# Fitting a minibinder to the greasy and charged surfaces of a phosphohydrolase

Burying a nonpolar side chain releases ordered water, but burying a charge is costly unless it finds a partner. A binder had to manage both at this site, where greasy helical surfaces lay near loops bearing lysine and arginine. The target was diphosphoinositol polyphosphate phosphohydrolase 2-like isoform X1 from Rhopilema esculentum, possibly a single domain of it. Every structure and outcome here came from computation, with nothing measured in an assay.

Target sequence: MKERIIDLRTYDKEGFKRRAGCVCIKDERKSEVLLVSSSKYVNKWIIPGGAIEPGEDPVSAAVREVEEEAGVRGSVVGFLGIFQNDVSKSRTYIYILKVDNECTYMENKENRQIKWFAVQQALEELCHKPVQQKYLLKMMSKISTSGVEGNESYMENIIT

Starting binder: VDEDDDDELQAILRILLRFLRRAAANGSHKNGSAWKFAYFLFKIAARAANQAFFYDDDDDDDDR

This is the structural model for those sequences.
Amino acid sequence: MKERIIDLRTYDKEGFKRRAGCVCIKDERKSEVLLVSSSKYVNKWIIPGGAIEPGEDPVSAAVREVEEEAGVRGSVVGFLGIFQNDVSKSRTYIYILKVDNECTYMENKENRQIKWFAVQQALEELCHKPVQQKYLLKMMSKISTSGVEGNESYMENIIT
Amino acid sequence: VDEDDDDELQAILRILLRFLRRAAANGSHKNGSAWKFAYFLFKIAARAANQAFFYDDDDDDDDR
């Protein structure tokens, strides 16, 4: 029997790690997203997220991870789904979080820089994380199916 | 192939089609940028369709 070290991870019935995170948006246009610096890979950016802890629901974990890694708070305004990563054996719940306009972000001294990117730039920065690109692509696809009112403006706003 | 894979590829292809139409319009001052992004999206779609292996960890601390 393996001695239990304090382990803040949880797993689903199929043995996949349970994770949660947020695509953080500046406003309802969803044309800019917040990325955080990777703690593992120098000069790389990632979408904030991490392990769902025992007794914690996925949305609470997603908000907590954003506060811990990016130092921002906001309102959950959507859910993009659960994304499986076969390399890491994880399933990640991804929400859309609108960052508060009046939020004074709390800089994370643990090498966690944050930066806003246009969606195109974020997709390019996330080439090292194909599953995380899927989060952004899912958000983009939902906007594309909502009608034409903002679609052409959106397409202009996500390109730089 | 399951439903989740089809949904992802369909989402990419819808976005790609919109950018291809925009790139083909020729009247936009962003024609070059739209074309470059459409080509980038095509590469992502091809990667998804081929199910090629890519190293993609969660960027968490190493687990036990």

The 64-residue binder laid two helices against the target's helices and ran an aspartate-rich tail along its basic loops. Each trial made swaps in the incumbent, the best binder so far. Swaps came in groups, so explanations for individual positions are inferences.

## Trial 1: Ile15→Asn/Asp59→Val

Predicted binding fell sharply, and no reliable pose emerged. Ile15, in the first helix, had rested on target Leu137, Met140 and Ser141, while tail residue Asp59 had hydrogen-bonded to target Ser38. An amide probably suited the greasy patch poorly, and valine's side chain could not hydrogen-bond.

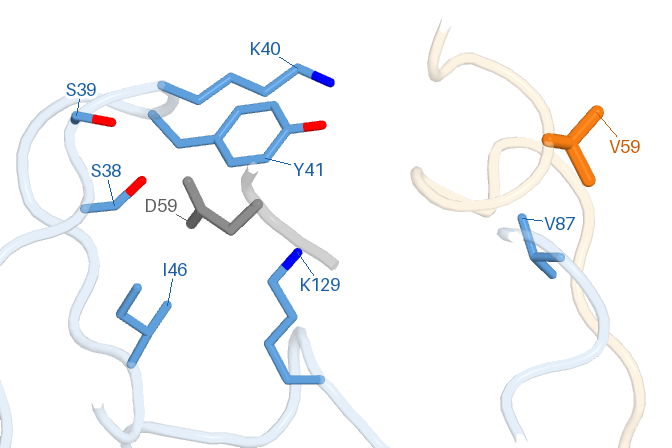
Asp59→Val laid onto the earlier pose near target Ser38, Tyr41 and Lys129, with the old side chain gray, the new orange and the target blue. These views use one predicted model apiece and draw its polar contacts as dashes; a bond that most other predictions lack is treated as absent in the text.

## Trial 2: Leu41→Ile/Asp56→Tyr

This variant lost predicted affinity, and its placement was uncertain. Leu41, in the second helix, had only grazed target Leu137. Tail residue Asp56 had nestled against target Lys129, Pro130 and Val131, hydrogen-bonding to the last one's backbone, where a ring may have been too bulky.

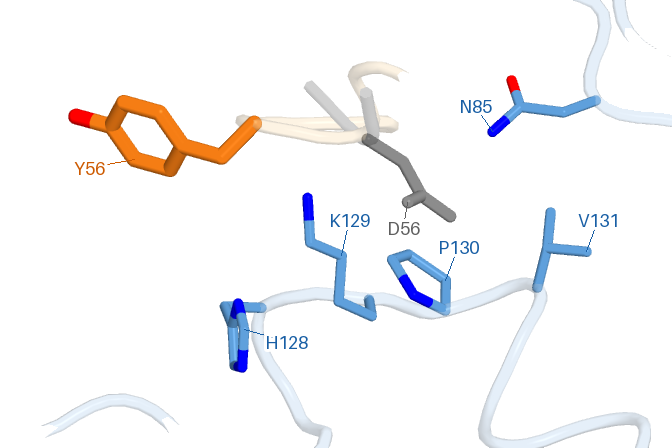
Asp56→Tyr beside target Lys129, Pro130 and Val131.

## Trial 3: Asp58→Tyr/Asp59→Tyr

Computed binding was weaker, again without a dependable pose. In the tail, Asp58 had formed a salt bridge with target Arg19 and hydrogen bonds with Asn85, Ser88 and Ser90. Replacing it and its neighbour with large neutral rings probably disrupted that network.

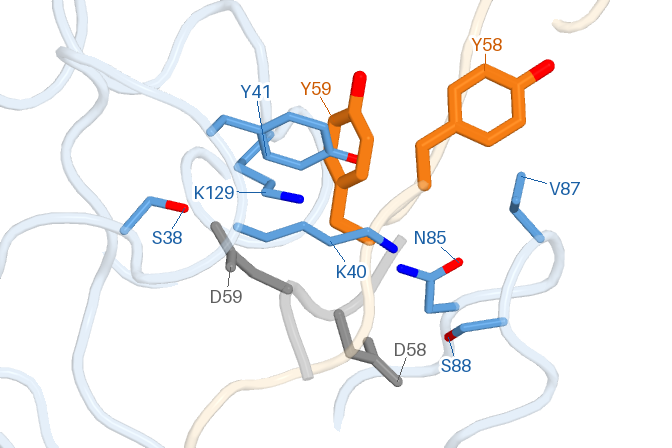
Asp58→Tyr/Asp59→Tyr laid onto the earlier pose near target Tyr41, Asn85 and Ser88.

## Trial 4: Asp2→Ile/Asp7→Glu

Predicted binding moved upward, making this the incumbent. In the opening loop, Asp2 had lacked a steady partner, whereas isoleucine lay against target Ile82 and Arg91. Binder Glu3 gained a backbone hydrogen bond with target Ile82, contact with Phe83 and a salt bridge with Lys138. Helical position 7 stayed unengaged, suggesting that the gain came from anchoring the terminus on a target strand.

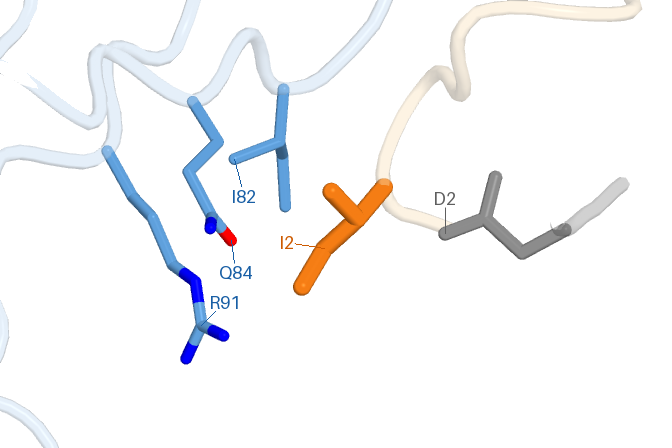
Asp2→Ile near target Ile82 and Arg91, with the old binder laid onto the new pose.

## Trial 5: Leu41→Ser/Asp58→Tyr

The variant lost much of its predicted affinity and could not be placed reliably. Tyrosine again removed the charge that had paired with target Arg19, and by now Lys17 too. Leu41 scarcely met the target, but serine may have weakened the binder's own helical packing.

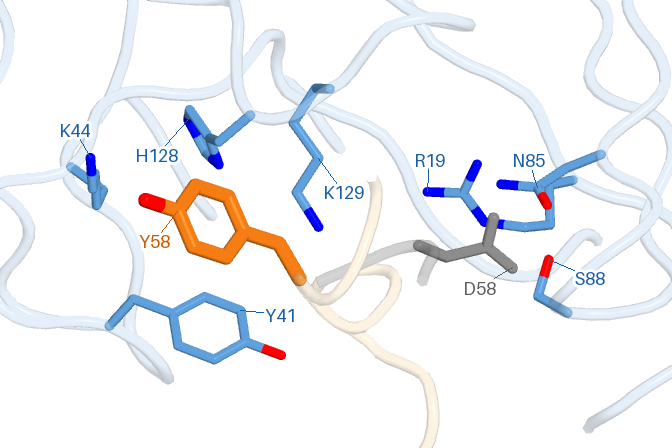
Asp58→Tyr laid onto the earlier pose near target Arg19, Asn85 and Ser88.

## Trial 6: Ile2→Thr/Ser28→Thr/Asp60→Met

Modelled binding was far weaker, with no trustworthy pose. Threonine offered less nonpolar surface for target Ile82, and methionine could not reproduce the tail's salt bridge from Asp60 to target Arg19. Ser28, between the helices, had held no steady contact.

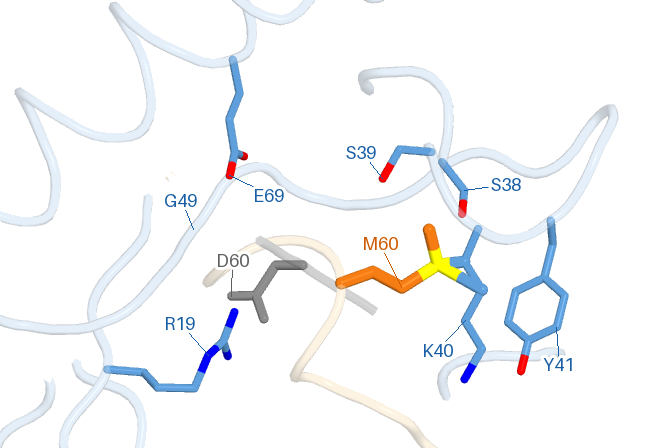
Asp60→Met near target Arg19, Ser38 and Lys40.

## Trial 7: Glu3→Val/Phe37→Met/Asp59→Asn

Predicted binding improved, and all three swaps were kept. Val3 gave up the salt bridge with target Lys138 but lay on Gly81 and Phe83, while binder Val1 added backbone bonding to target Ile82. Valine's preference for extended backbones may have helped. In the second helix, Met37 retained contact with target Gln120, Leu123 and Ile159 but lost Met140. Asn59 merely brushed target Lys40, so the old Asp59 contacts appeared dispensable.

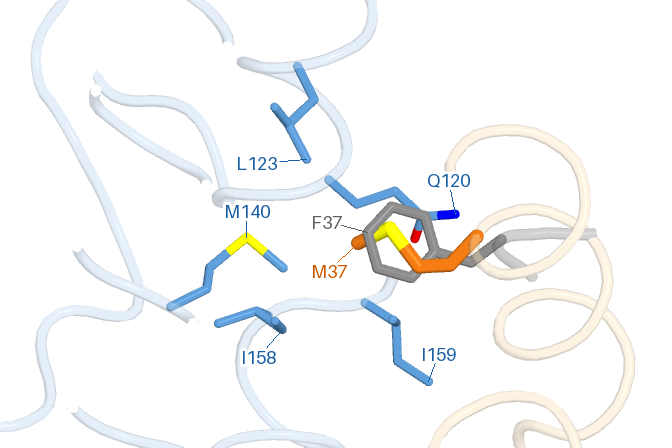
Phe37→Met among target Gln120, Leu123, Met140 and Ile159.

## Trial 8: Glu8→Pro/Ala34→Arg

This variant suffered a large loss of predicted affinity. Glu8 had touched target Lys134, whereas proline had no steady partner and could have distorted the first helix. In the second helix, Ala34 had just reached target Ile159. Arginine there gained a salt bridge with target Glu156, but nearby binder residues Lys30 and Ser33 lost hydrogen bonds, perhaps through crowding.

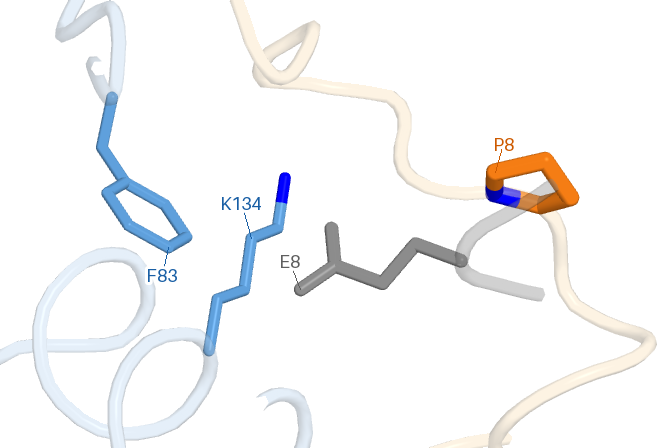
Glu8→Pro near target Phe83 and Lys134.

## Trial 9: Phe19→Trp/Phe54→Lys

The computation gave weaker binding. In the first helix, tryptophan met the same target residues as Phe19: Met155, Ile158 and Ile159. However, binder Arg22 and Lys30 lost hydrogen bonds to the target backbone, possibly displaced by the larger ring. In the tail, lysine abandoned the contact between Phe54 and target Pro130.

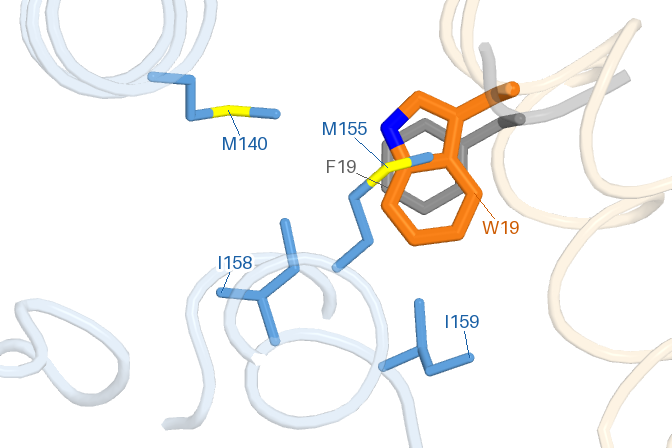
Phe19→Trp against target Met155, Ile158 and Ile159.

## Trial 10: Ile15→Leu/Lys36→Arg

Predicted binding rose, giving a new incumbent. Leucine kept the contacts with target Met140 and Ser141 and generally suits helices better than isoleucine. In the second helix, Arg36 preserved lysine's salt bridge with target Glu124, and its guanidinium group added hydrogen bonds to Gln120 and Thr160. Binder Met37 also reached target Met140. Either swap could have contributed.

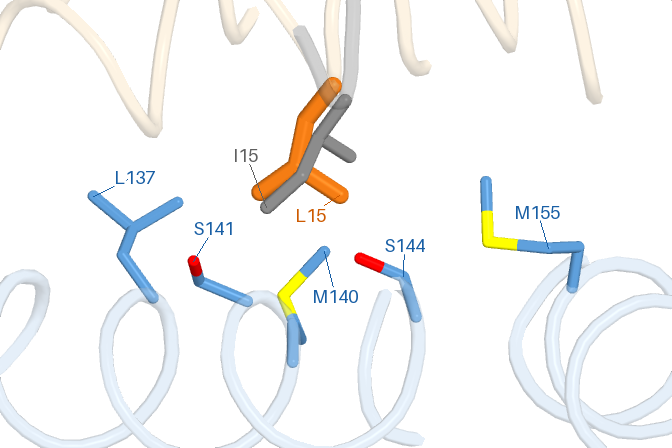
Ile15→Leu beside target Leu137, Met140 and Ser141.

## Trial 11: Phe19→Met/Arg47→Val

The variant's predicted affinity dropped steeply, and the binder shifted. Met19 still touched target Met155 but left Ile158 and Ile159, while binder Leu15 came off target Met140. In the second helix, Arg47 had lain on target Pro130 and hydrogen-bonded to Gln133; valine only touched Gln133. Both original side chains may have held the helices in register.

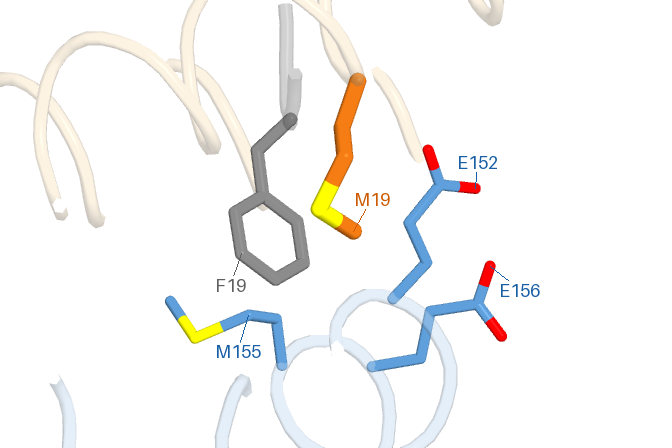
Phe19→Met near target Glu152, Met155 and Glu156, with the old binder laid onto the new pose.

## Trial 12: Ile2→Val/Ile12→Phe

Computed binding was much weaker. The shorter Val2 kept target Arg91 but lost Ile82. In the first helix, Ile12 had sat on target Leu137, whereas phenylalanine lay among Met140, Ser141, Ser144 and Met155 in a shifted pose. The ring seemed to take over the site of binder Leu15, which lost target Met140.

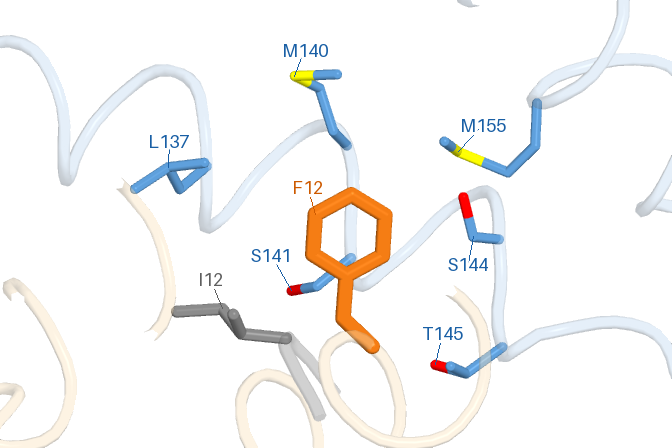
Ile12→Phe near target Leu137, Met140 and Met155, with the old binder laid onto the new pose.

## Trial 13: Glu8→Tyr/Lys30→Asn

Predicted binding declined. Tyr8 kept target Lys134 and added Leu137. Between the helices, however, Lys30 had hydrogen-bonded to the backbone of target Glu156 and Ile159, and the shorter asparagine made no lasting contact. That loss may have outweighed anything the ring offered.

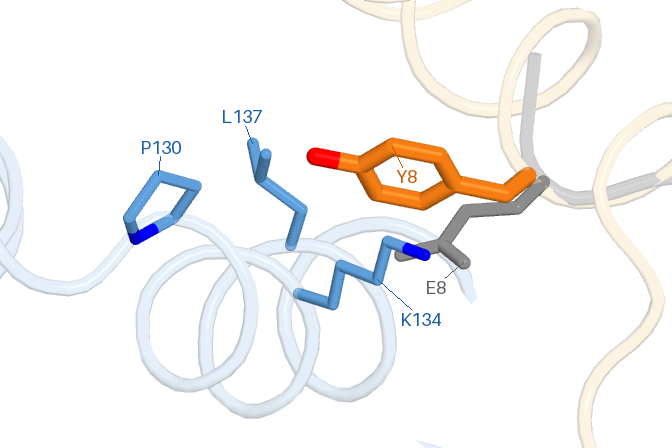
Glu8→Tyr near target Pro130, Lys134 and Leu137.

## Trial 14: Glu8→Pro/Asp62→Ser

This variant lost affinity in the prediction. Asp62 had only skimmed the target, while serine at this tail position hydrogen-bonded to target Glu68, Glu69 and Glu110. Pro8 touched target Pro130, Val131 and Lys134, but the pose moved and binder Ile2 left target Ile82 and Arg91. Proline may again have disturbed the first helix.

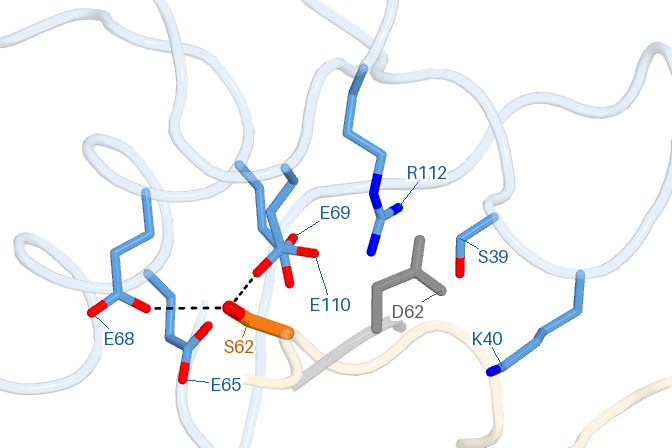
Asp62→Ser near target Glu68, Glu69 and Glu110.

## Trial 15: Asp56→Thr/Asp61→Thr

Computed binding was essentially unaltered, and the incumbent stayed. In the tail, Thr56 lost aspartate's contacts, while Thr61 traded a salt bridge with target Arg19 for a hydrogen bond to Lys40. Binder Asp58 also lost its bridge to target Arg19. The contacts did not explain why so much could go at so little cost.

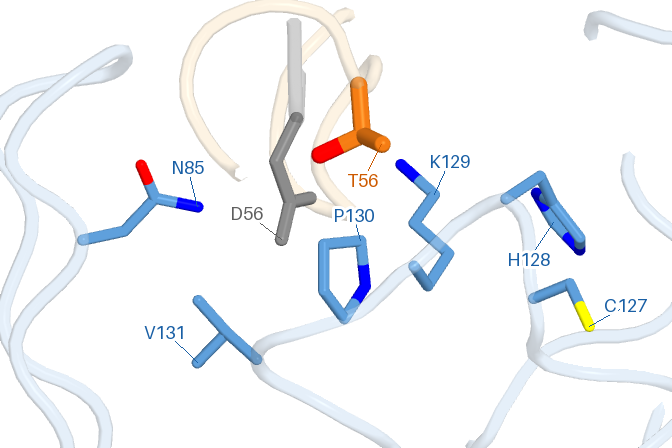
Asp56→Thr near target Asn85, Pro130 and Val131.

## Trial 16: Ala34→Lys/Met37→Ser

Predicted binding fell a long way. Met37 had spanned target Leu123, Met140, Ile158 and Ile159; serine left that patch, hydrogen-bonding to Gln120 and touching Thr160. Lys34 made only glancing contact. The pose shifted, plausibly because a small polar side chain could not fill the greasy hollow.

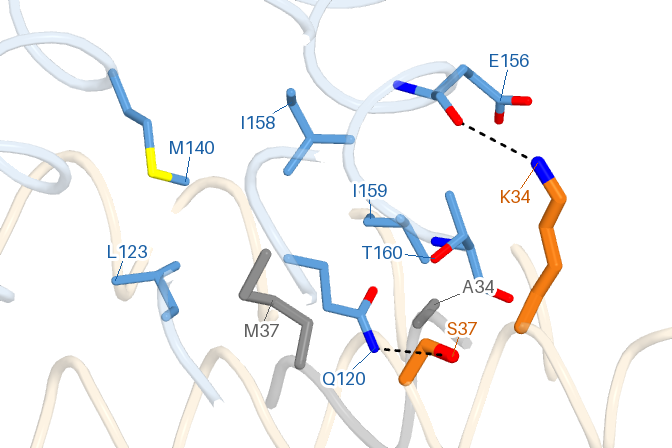
Ala34→Lys/Met37→Ser near target Leu123, Met140, Glu156 and Ile159.

## Trial 17: Arg47→Val/Asp56→Lys

The variant's modelled affinity decreased. Neither new residue held a steady contact, leaving target Pro130, Val131 and Gln133 without these partners. Since losing the Asp56 contacts had been tolerated with threonine, the likelier causes were the missing arginine or a positive charge introduced near target Lys129.

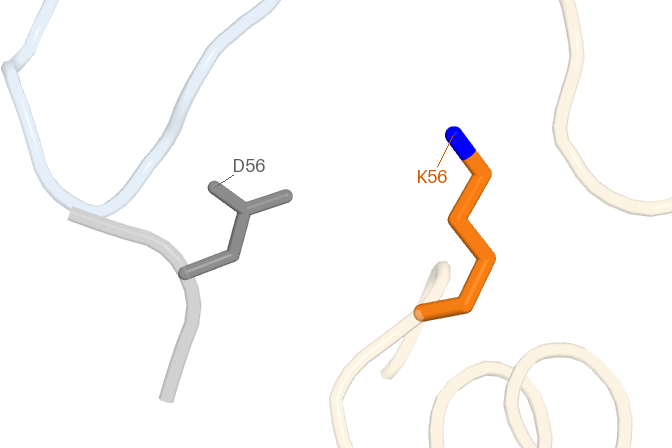
Asp56→Lys, with the old binder laid onto the new pose and no target residue close enough to draw.

## Trial 18: Phe19→Met/Asp56→Glu

Computed binding was far weaker, and no convincing pose remained. Glutamate preserved the tail's charge but may have been too long for the niche by target Val131. Methionine again removed the ring that had covered target Ile158 and Ile159, a recurring suspect though never tested alone.

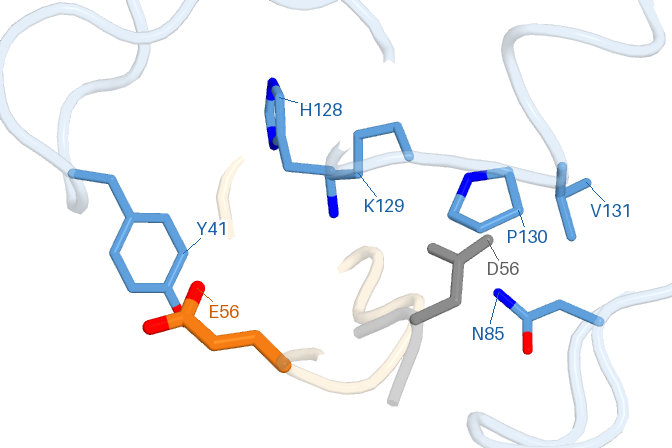
Asp56→Glu laid onto the earlier pose near target Lys129, Pro130 and Val131.

## Trial 19: Glu8→Met/Phe40→Leu

Predicted binding strengthened, and this became the incumbent. Met8 lay against both target Lys134 and Lys138, probably along their hydrocarbon stems. In the second helix, Phe40 had touched target Glu124 and Cys127, whereas leucine met Leu123 and Glu124. Better nonpolar fit may have offset the hydrogen bonds lost by binder Arg22 and Arg36.

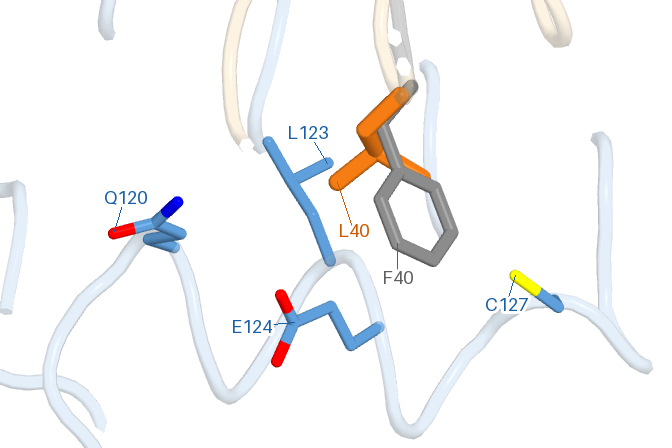
Phe40→Leu beside target Leu123, Glu124 and Cys127.

## The resulting design

The best design came from trial 19 and carried Asp2→Ile/Glu3→Val/Asp7→Glu/Glu8→Met/Ile15→Leu/Lys36→Arg/Phe37→Met/Phe40→Leu/Asp59→Asn. It was predicted to bind far better than the start, with a confidently modelled interface.

Final binder: VIVDDDEMLQAILRLLLRFLRRAAANGSHKNGSAWRMAYLLFKIAARAANQAFFYDDDNDDDDR

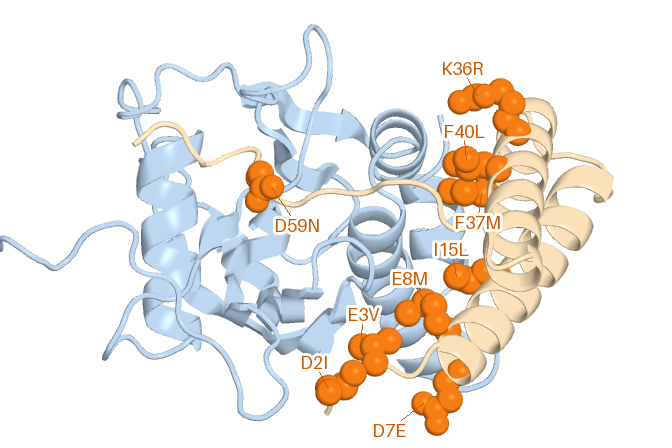
The final complex, with the target pale blue, the binder pale orange and side chains that differ from the start shown as orange spheres.

## What this target wants from a binder

The predictions favored a well-fitted nonpolar face: binder Ile12 on target Leu137, Leu15 on Met140, Phe19 on Met155, Ile158 and Ile159, and Met37 and Leu40 around Leu123. They also favored Ile2 and Val3 along the target strand at Ile82, and flexible Met8 against the target's lysines.

Around that face, the preferred designs had long basic side chains: binder Arg22 by target Glu152 and Glu156, Lys30 at the backbone of Glu156 and Ile159, Arg36 by Glu124, and Arg47 by Gln133. They kept tail residue Asp58 among target Arg19, Asn85, Ser88 and Ser90, while tolerating small neutral polar residues at binder positions 56, 59 and 61.

Though no swap was tested alone, the predictions argued against polar residues at binder positions 15 and 37, proline at 8, a ring at 12 or 58, long side chains at 34 or 56, and replacing Ile2, Phe19, Leu41 or Arg47. New salt bridges and hydrogen bonds did not rescue variants whose nonpolar anchors had slipped.